Engineer: The site is a mostly helical face of a bacterial DUF1801 domain-containing protein, where leucine, isoleucine and phenylalanine lie among charged and polar side chains. How does a nanobody cover the greasy parts while satisfying the charges beside them?

The target sequence is MELTEYLANIPKSRKSRFESIRKRIKILYLKAKESMRYKMPTYEFAEGWVALANQKSYISLYTCSFAHIAEFKDKHGTIKTGRGCINFRDRDEIPLTDLDSVIQSAMEFRH

The starting nanobody is QVQLQESGGGLVQAGGSLRLSCAVSGINFSRSIMYWYRQAPGKQRELVAIIATDSTTDYADSAKGRFTISRDNTKNTVYLQMDNLKPEDTAVYYCNALRLYSSYWGQGTQVTVSS

The predicted pose of the binder on its target:
């Protein structure tokens, strides 16, 4: 699936939330390479990366390891996380400034 | 010791301009993401502008076209040029620095816009 098609398929009810995170990644790391490398919008900078996915029930921000997410999870315990991802349900408020820390960590440090 | 010191606030008539400055010490300024926030009486603190380490910028809708964020890495200083000020811009303005998981705030500078 091409990037343009992927973005067009995001449900209207989620598009603003998805684009707010995508825009934040691009503002913070304008020179990051945007691709569909992991079958979702993927942003690579230096040797680090993040990926942003529209899932069935939530929006996922992926990183390479829980180390990038641990402090976010400690502060936002009610927001669901996986081993290397944050899963924003439709009812979750997205704390963009705290997410900036996750993005910076994932882009500038390998694990 | 990390310090952020805002300056340049004051009283100005509607339609006027102010330039805020925030001098930063004690952190790697060139690798810090810099923000301006504001808080009006009785309201929640709100983001006004962002400037990334490569000087890419973004603005809240209320600031677009009127405010300009900039940075000078040789002076470790971030600026907010505010033009065409309106009474609803009256607030305490804060600079904020993010370096990885450490976030640092200035004390704030008052901006008051009279009608």
């Amino acid at each position: 699936m091409e990037l343009t098609e992927y973005l067009a398929n995001i449900p209207k009810s989620r598009k603003s939330r998805f684009e707010s995170i995508r825009k934040r990644i691009k503002i913070l790391y304008l020179k990051a390479k945007e691709s569909m490398r992991y079958k979702m919008p993927t942003y690579e900078f230096a040797e680090g990366w993040v990926a942003l996915a529209n899932q069935k029930s939530y929006i996922s921000l992926y990183t390479c390891s829980f180390a990038h997410i641990a402090e976010f999870k400690d502060k936002h315990g009610t927001i669901k996380t996986g081993r290397g991802c944050i899963n924003f349900r439709d009812r979750d408020e997205i704390p963009l400034t705290d997410l900036d820390s996750v993005i910076q960590s994932a882009m500038e440090f390998r694990h | 010791q990390v310090q952020l010191q805002e300056s340049g606030g004051g009283l100005v008539q509607a339609g006027g301009s102010l330039r805020l400055s925030c001098a930063v010490s004690g952190i790697n300024f060139s690798r810090s993401i810099m923000y301006w926030y504001r808080q009006a009486p009785g309201k929640q603190r709100e983001l006004v502008a962002i400037i990334a380490t490569d000087s890419t910028t973004d603005y809240a809708d209320s600031a677009k076209g009127r405010f300009t964020i900039s940075r000078d890495n040789t002076k470790n200083t971030v600026y907010l040029q505010m033009d065409n000020l309106k009474p609803e811009d009256t607030a305490v303005y804060y600079c904020n620095a993010l370096r990885l998981y450490s976030s640092y705030w200035g004390q704030g500078t008052q901006v008051t816009v009279s009608s």

Analyst: Every structure and every effect on binding here comes from computation, and none from experiment. Numbering runs sequentially along each chain, with no antibody scheme. At the start, the binder's I33, I50, A52 and T56 rest against the target helix bearing R24, I27 and L28, while CDR3 lies along the stretch from target D100 to F109. Binder Y35 hydrogen-bonds to that D100. Binder D58 forms a salt bridge with target K23, as binder R31 and R99 do with target E108.

Engineer: The first round is S30L/L100I, in CDR1 and CDR3. What happens?

Analyst: Computed binding goes up, and this becomes the baseline. Binder position 30 has no steady target contact before or after. I100 keeps the backbone hydrogen bond to target Q104 and the packing on Q104 and F109, adds packing on S105, and loses the backbone bond to S101. Binder R31 also loses its salt bridge. This round alone cannot say which mutation helps.

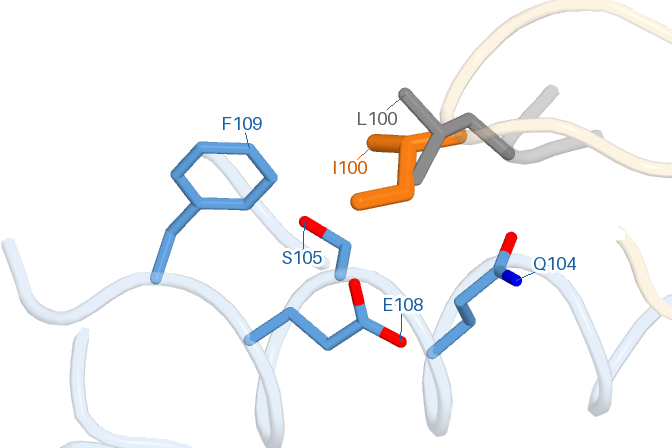
L100I beside target Q104, S105, E108 and F109, with the old side chain gray, the new one orange and target residues blue. These views use one predicted model apiece and draw its polar contacts as dashes; the text goes by what most predictions agree on, which may be fewer bonds.

Engineer: What about A52V in CDR2?

Analyst: It is predicted to destabilize the complex greatly. Alanine sits against target L28, and valine reaches I27 as well. Binder K64 even moves away from the like charge of target K23. Neither change explains the loss, though a branched side chain may crowd a spot that fits only a methyl group.

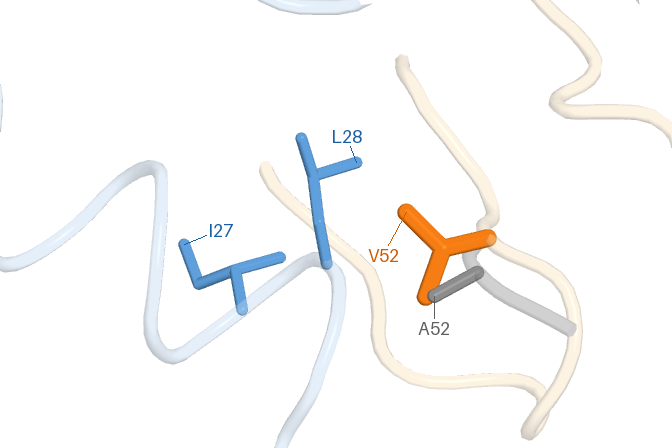
A52V with target I27 and L28.

Engineer: And T53I, next door?

Analyst: Computed binding stays about the same, so the baseline stands. Threonine has no steady partner, whereas isoleucine meets target F45. Binder R31 regains its salt bridge with E108, and binder L98 adds a backbone hydrogen bond to target Q104. A longer contact list need not mean stronger predicted binding.

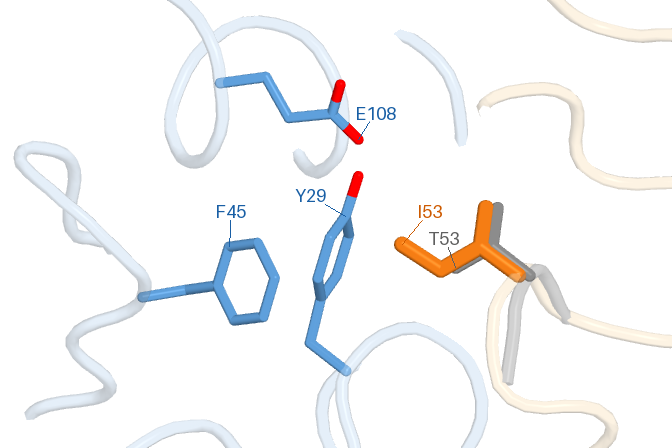
T53I with target Y29, F45 and E108.

Engineer: How does I100Q fare in CDR3?

Analyst: It is expected to be a weaker binder. Isoleucine covers target Q104, S105 and F109, but glutamine only grazes Q104. Binder R99 loses its salt bridge and R31 its backbone bond to Q104. New contacts, including a hydrogen bond from binder Y37 to target T97, do not compensate. A polar amide probably makes a poor cover for the phenylalanine ring.

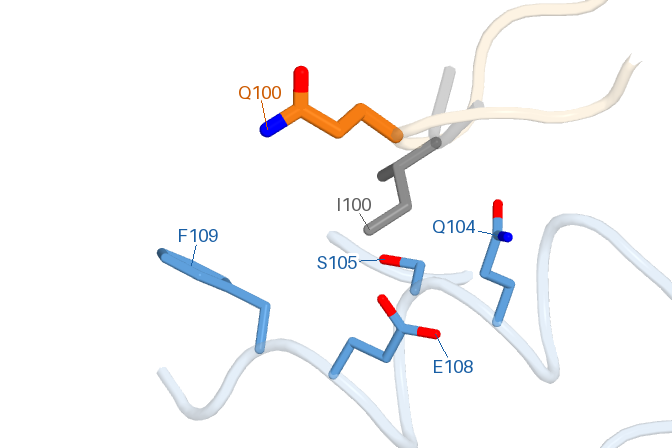
I100Q with target Q104, S105, E108 and F109.

Engineer: What does Y35M do, at the edge of CDR1?

Analyst: Computed binding falls sharply. Tyrosine hydrogen-bonds to target D100, and with methionine the nanobody has no reliable placement on the target. Methionine offers neither the hydroxyl nor the rigid ring, so either could be what is missed.

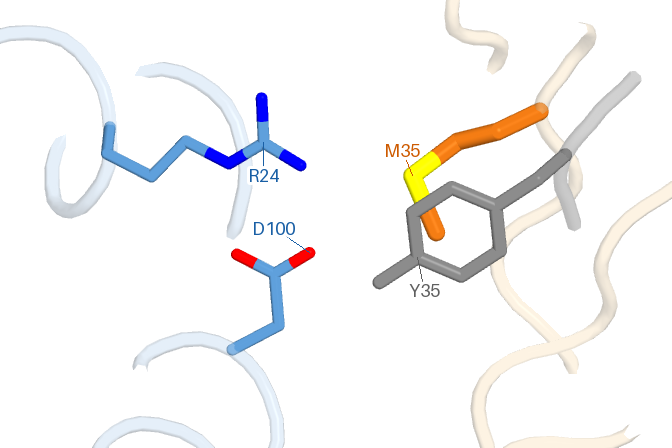
Y35M with target R24 and D100.

Engineer: Suppose Y35A/L98V, pairing that position with one in CDR3?

Analyst: The pair is computed to be highly unfavorable, and the binding arrangement becomes uncertain. Alanine cannot make the tyrosine's hydrogen bond, and valine is shorter than the leucine that lies against target D100 and S101. Their separate shares of the loss are unknown.

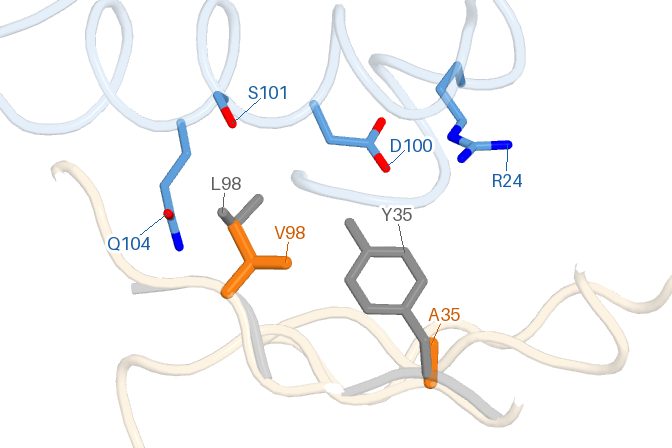
Y35A/L98V, laid onto the earlier design's pose, with target R24, D100, S101 and Q104.

Engineer: What comes of T57N/L98I, in CDR2 and CDR3?

Analyst: Computed binding goes far down. Binder position 57 has no lasting contact as either residue. At 98, isoleucine packs against target T97 in place of D100 and S101. Branching nearer the backbone may spoil the fit, but an indirect effect of T57N cannot be excluded.

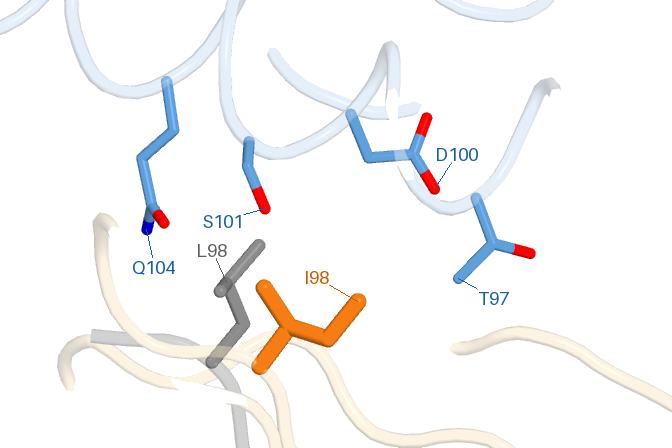
L98I with target T97, D100, S101 and Q104.

Engineer: And the combination Y35N/T57S?

Analyst: This is expected to be a much weaker binder, with no dependable model of the complex. Asparagine can donate a hydrogen bond, but is probably too short to reach target D100 as tyrosine does. Binder T57 has no steady contact to lose, so suspicion falls on Y35N, although the round does not isolate it.

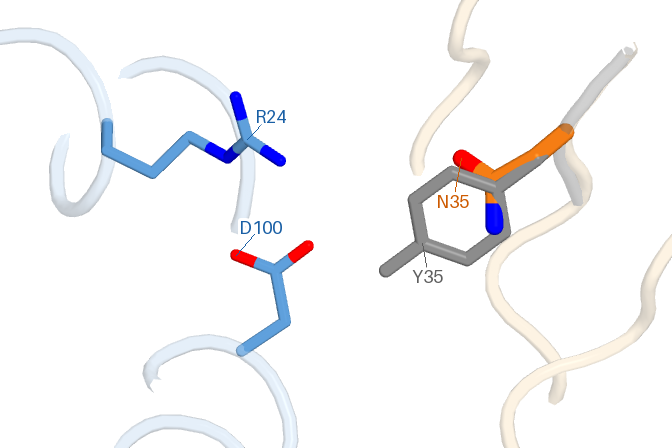
Y35N, laid onto the earlier design's pose, with target R24 and D100.

Engineer: What if I100L restores the original residue?

Analyst: That is predicted to stabilize the complex, and it becomes the baseline. Leucine keeps the packing on target Q104, S105 and F109 and recovers the backbone hydrogen bond to S101, while binder R31 pairs with E108 again. Its shape apparently seats the loop better. The design now differs from the start only by S30L, so that mutation accounts for the computed gain, although it has no direct contact to explain why.

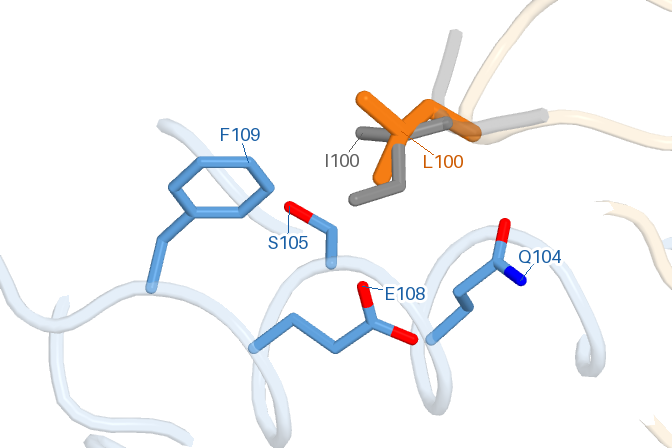
I100L with target Q104, S105, E108 and F109.

Engineer: How does L98S do by itself?

Analyst: Computed binding drops steeply. Leucine rests on target D100, whereas serine merely brushes S101 and Q104. Binder I33 picks up packing on Q104 without rescuing the design. The target is polar here, yet the position seems to need nonpolar bulk to fill the space against the helix.

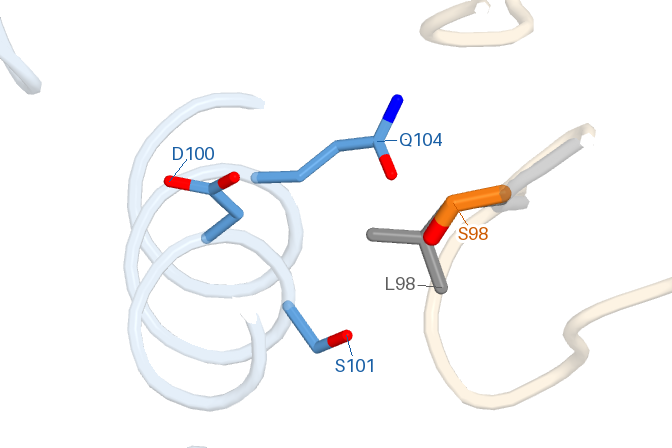
L98S with target D100, S101 and Q104.

Engineer: And the same substitution nearby, L100S?

Analyst: It is computed to be strongly unfavorable. Serine makes only glancing contact with target Q104 and F109, and the leucine's backbone hydrogen bonds to S101 and Q104 disappear, as does binder R31's to Q104. The leucine side chain probably holds the main chain where those bonds can form.

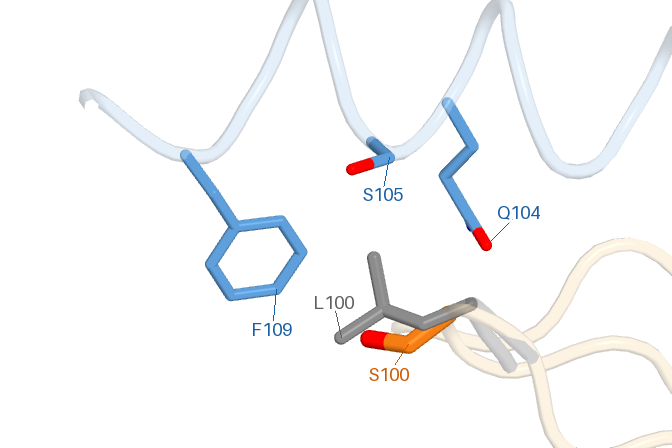
L100S with target Q104, S105 and F109.

Engineer: What happens with A52F in CDR2?

Analyst: The prediction is a severely destabilized complex. Alanine's contact with target L28 gives way to a model with no trustworthy binding position. Together with the valine result, this suggests there is little room here, however well an aromatic ring might suit leucine chemically.

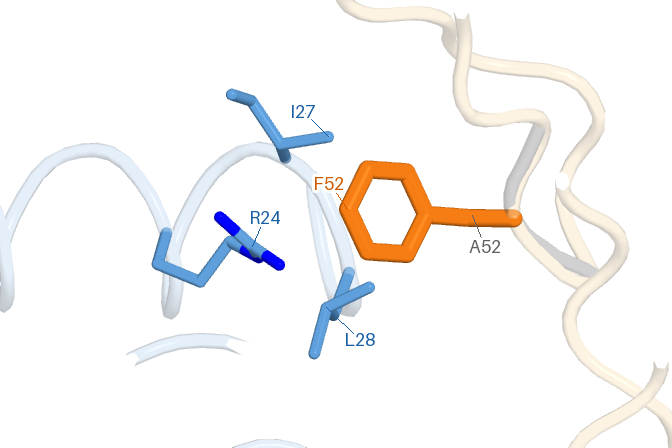
A52F, laid onto the earlier design's pose, with target R24, I27 and L28.

Engineer: Further along that loop, what about T56I?

Analyst: Computed binding goes down by a wide margin. Isoleucine keeps threonine's contact with target I27 and adds target L30, but binder I50 comes off R24. The added bulk may prop CDR2 away from the helix, disturbing its fit elsewhere.

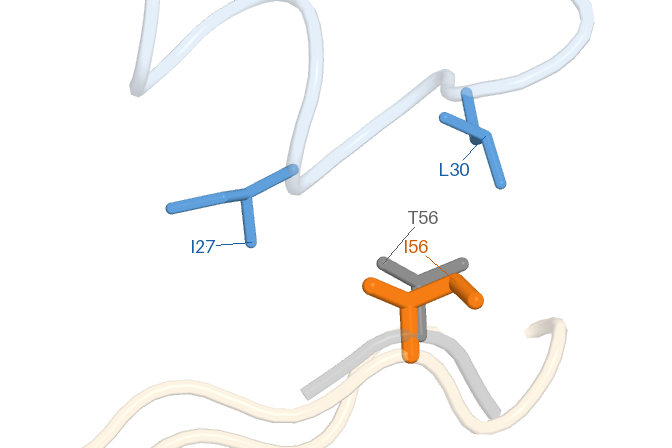
T56I with target I27 and L30.

Engineer: How does Y101N turn out in CDR3?

Analyst: A weaker binder is expected. Tyrosine lies across target E71, S101 and S105, which asparagine hardly reaches. Neighboring binder L100 loses its backbone bond to S101 and its packing on Q104, though binder L98 gains packing on both. The broad ring probably both covers surface and steadies the loop.

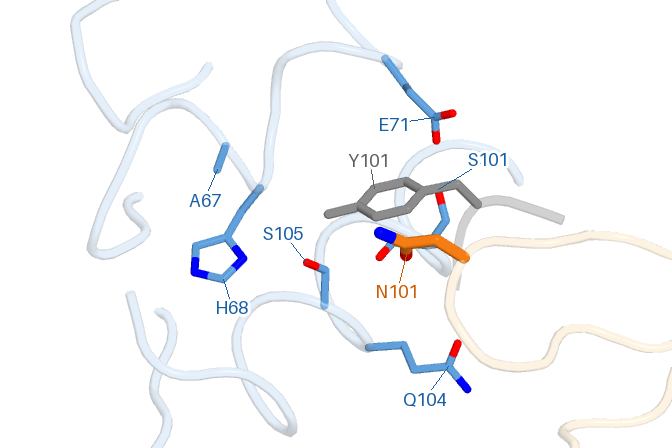
Y101N with target A67, H68, E71, S101, Q104 and S105.

Engineer: What is the effect of Y35F?

Analyst: Computed binding plunges, and the nanobody's placement is no longer credible. Phenylalanine keeps the ring and removes only the hydroxyl that bonds to target D100. That points to the hydrogen bond as essential to this arrangement, perhaps because a carboxylate covered by the binder needs a polar partner.

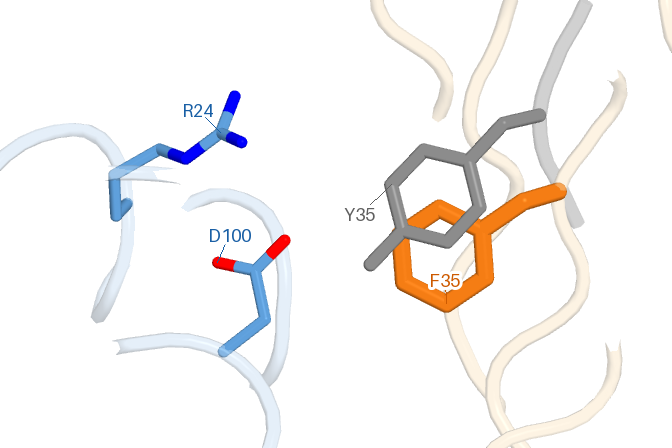
Y35F with target R24 and D100.

Engineer: And D58I, at the end of CDR2?

Analyst: It is predicted to destabilize the complex badly, leaving no well-defined arrangement. Aspartate forms a salt bridge with target K23 and also packs on I27. Isoleucine might suit I27, but it cannot balance the lysine's charge, which is the likely cost.

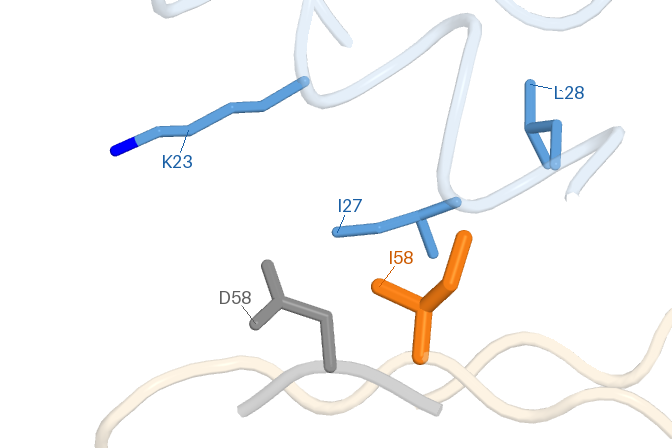
D58I with target K23, I27 and L28.

Engineer: Back in CDR3, what does L100N give?

Analyst: It is expected to be a far weaker binder. Asparagine is close to leucine in size, yet it leaves target S105 and F109 and scarcely meets Q104. Binder R99 loses its salt bridge, R31 its backbone bond and Y101 its packing on E71. The compensating contacts seen with glutamine reappear and again fall short. Size without nonpolar character is apparently insufficient.

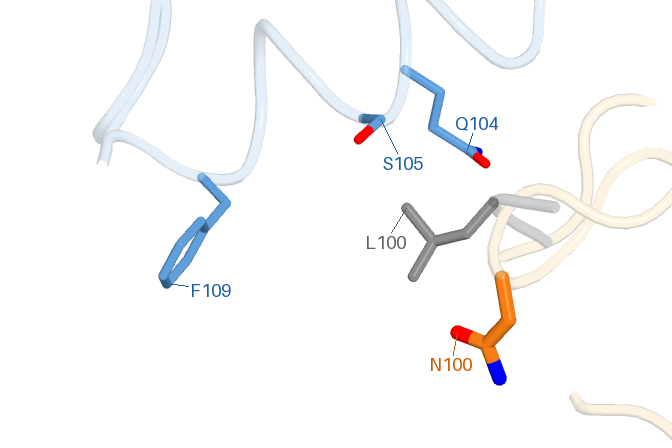
L100N with target Q104, S105 and F109.

Engineer: What about T56G in CDR2?

Analyst: Computed binding goes up, and the mutation joins the baseline. Glycine gives up threonine's packing, only skimming target I27 and L30. However, binder D54 now rests on target L30 and hydrogen-bonds to its backbone, and binder R99 gains packing on Q104. Removing the side chain may let the loop bend or settle closer, which also fits the poor result with isoleucine.

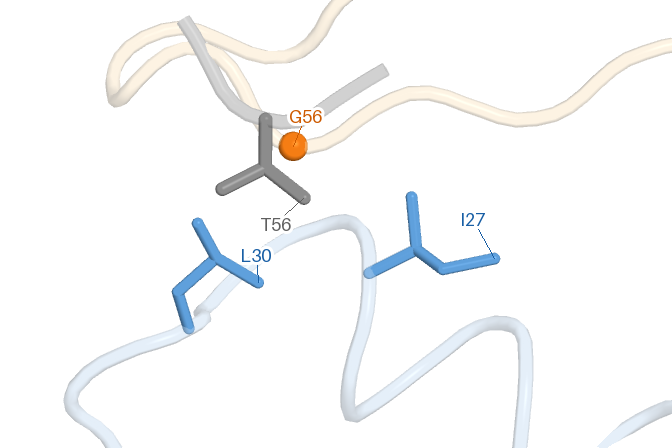
T56G with target I27 and L30.

Engineer: How does I33Y/Y101R fare, in CDR1 and CDR3?

Analyst: The pair is computed to be unfavorable and is not kept. Y33 retains the contact with target L28, adds Y29, D100 and Q104, and hydrogen-bonds to Y29. R101 exchanges tyrosine's hydrogen bond to the target H68 backbone, and its packing on E71 and S101, for bonds to the A67 backbone and S105. Binder D54 and L100 lose their hydrogen bonds to target L30 and S101, respectively. The new contacts seem to displace better ones, but neither mutation can be blamed alone.

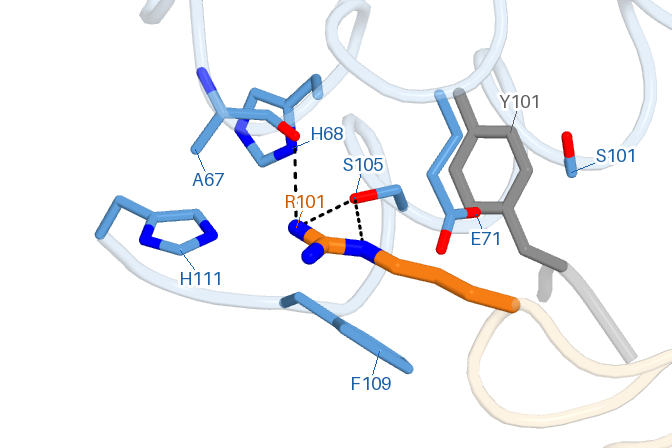
Y101R with target A67, H68, E71, S101, S105, F109 and H111.

Engineer: Which design comes out best overall?

Analyst: The one carrying S30L/T56G. It is expected to be a much stronger binder than the start, and its modelled interface is confident.

Its sequence is QVQLQESGGGLVQAGGSLRLSCAVSGINFLRSIMYWYRQAPGKQRELVAIIATDSGTDYADSAKGRFTISRDNTKNTVYLQMDNLKPEDTAVYYCNALRLYSSYWGQGTQVTVSS

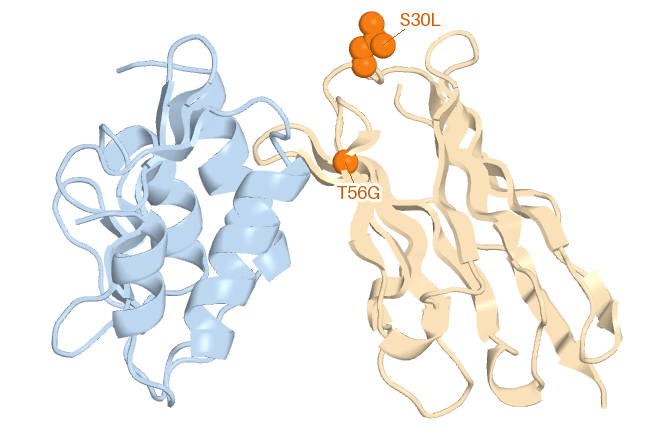
The final complex, with the target pale blue, the binder pale orange and the side chains that differ from the start as orange spheres.

Engineer: So what does this target want from a binder?

Analyst: The predictions favor polar anchors with closely fitted packing between them. The anchors are tyrosine at binder 35, its hydroxyl meeting target D100, and aspartate at 58, facing target K23. Binder R31 and R99 pair with target E108, though neither is tested by mutation. In CDR3, the preference is for leucine at 98 against target D100, leucine at 100 over Q104, S105 and F109, and tyrosine at 101 beside H68 and E71.

Near target I27 and L28, the predictions favor small residues: alanine at binder 52 and glycine at 56, with binder D54 reaching the target L30 backbone. Leucine at binder 30 is favored for reasons the contacts do not reveal. They argue against bulk at 52 or 56, polar replacements for the CDR3 leucines, and giving up either anchor for a greasier side chain.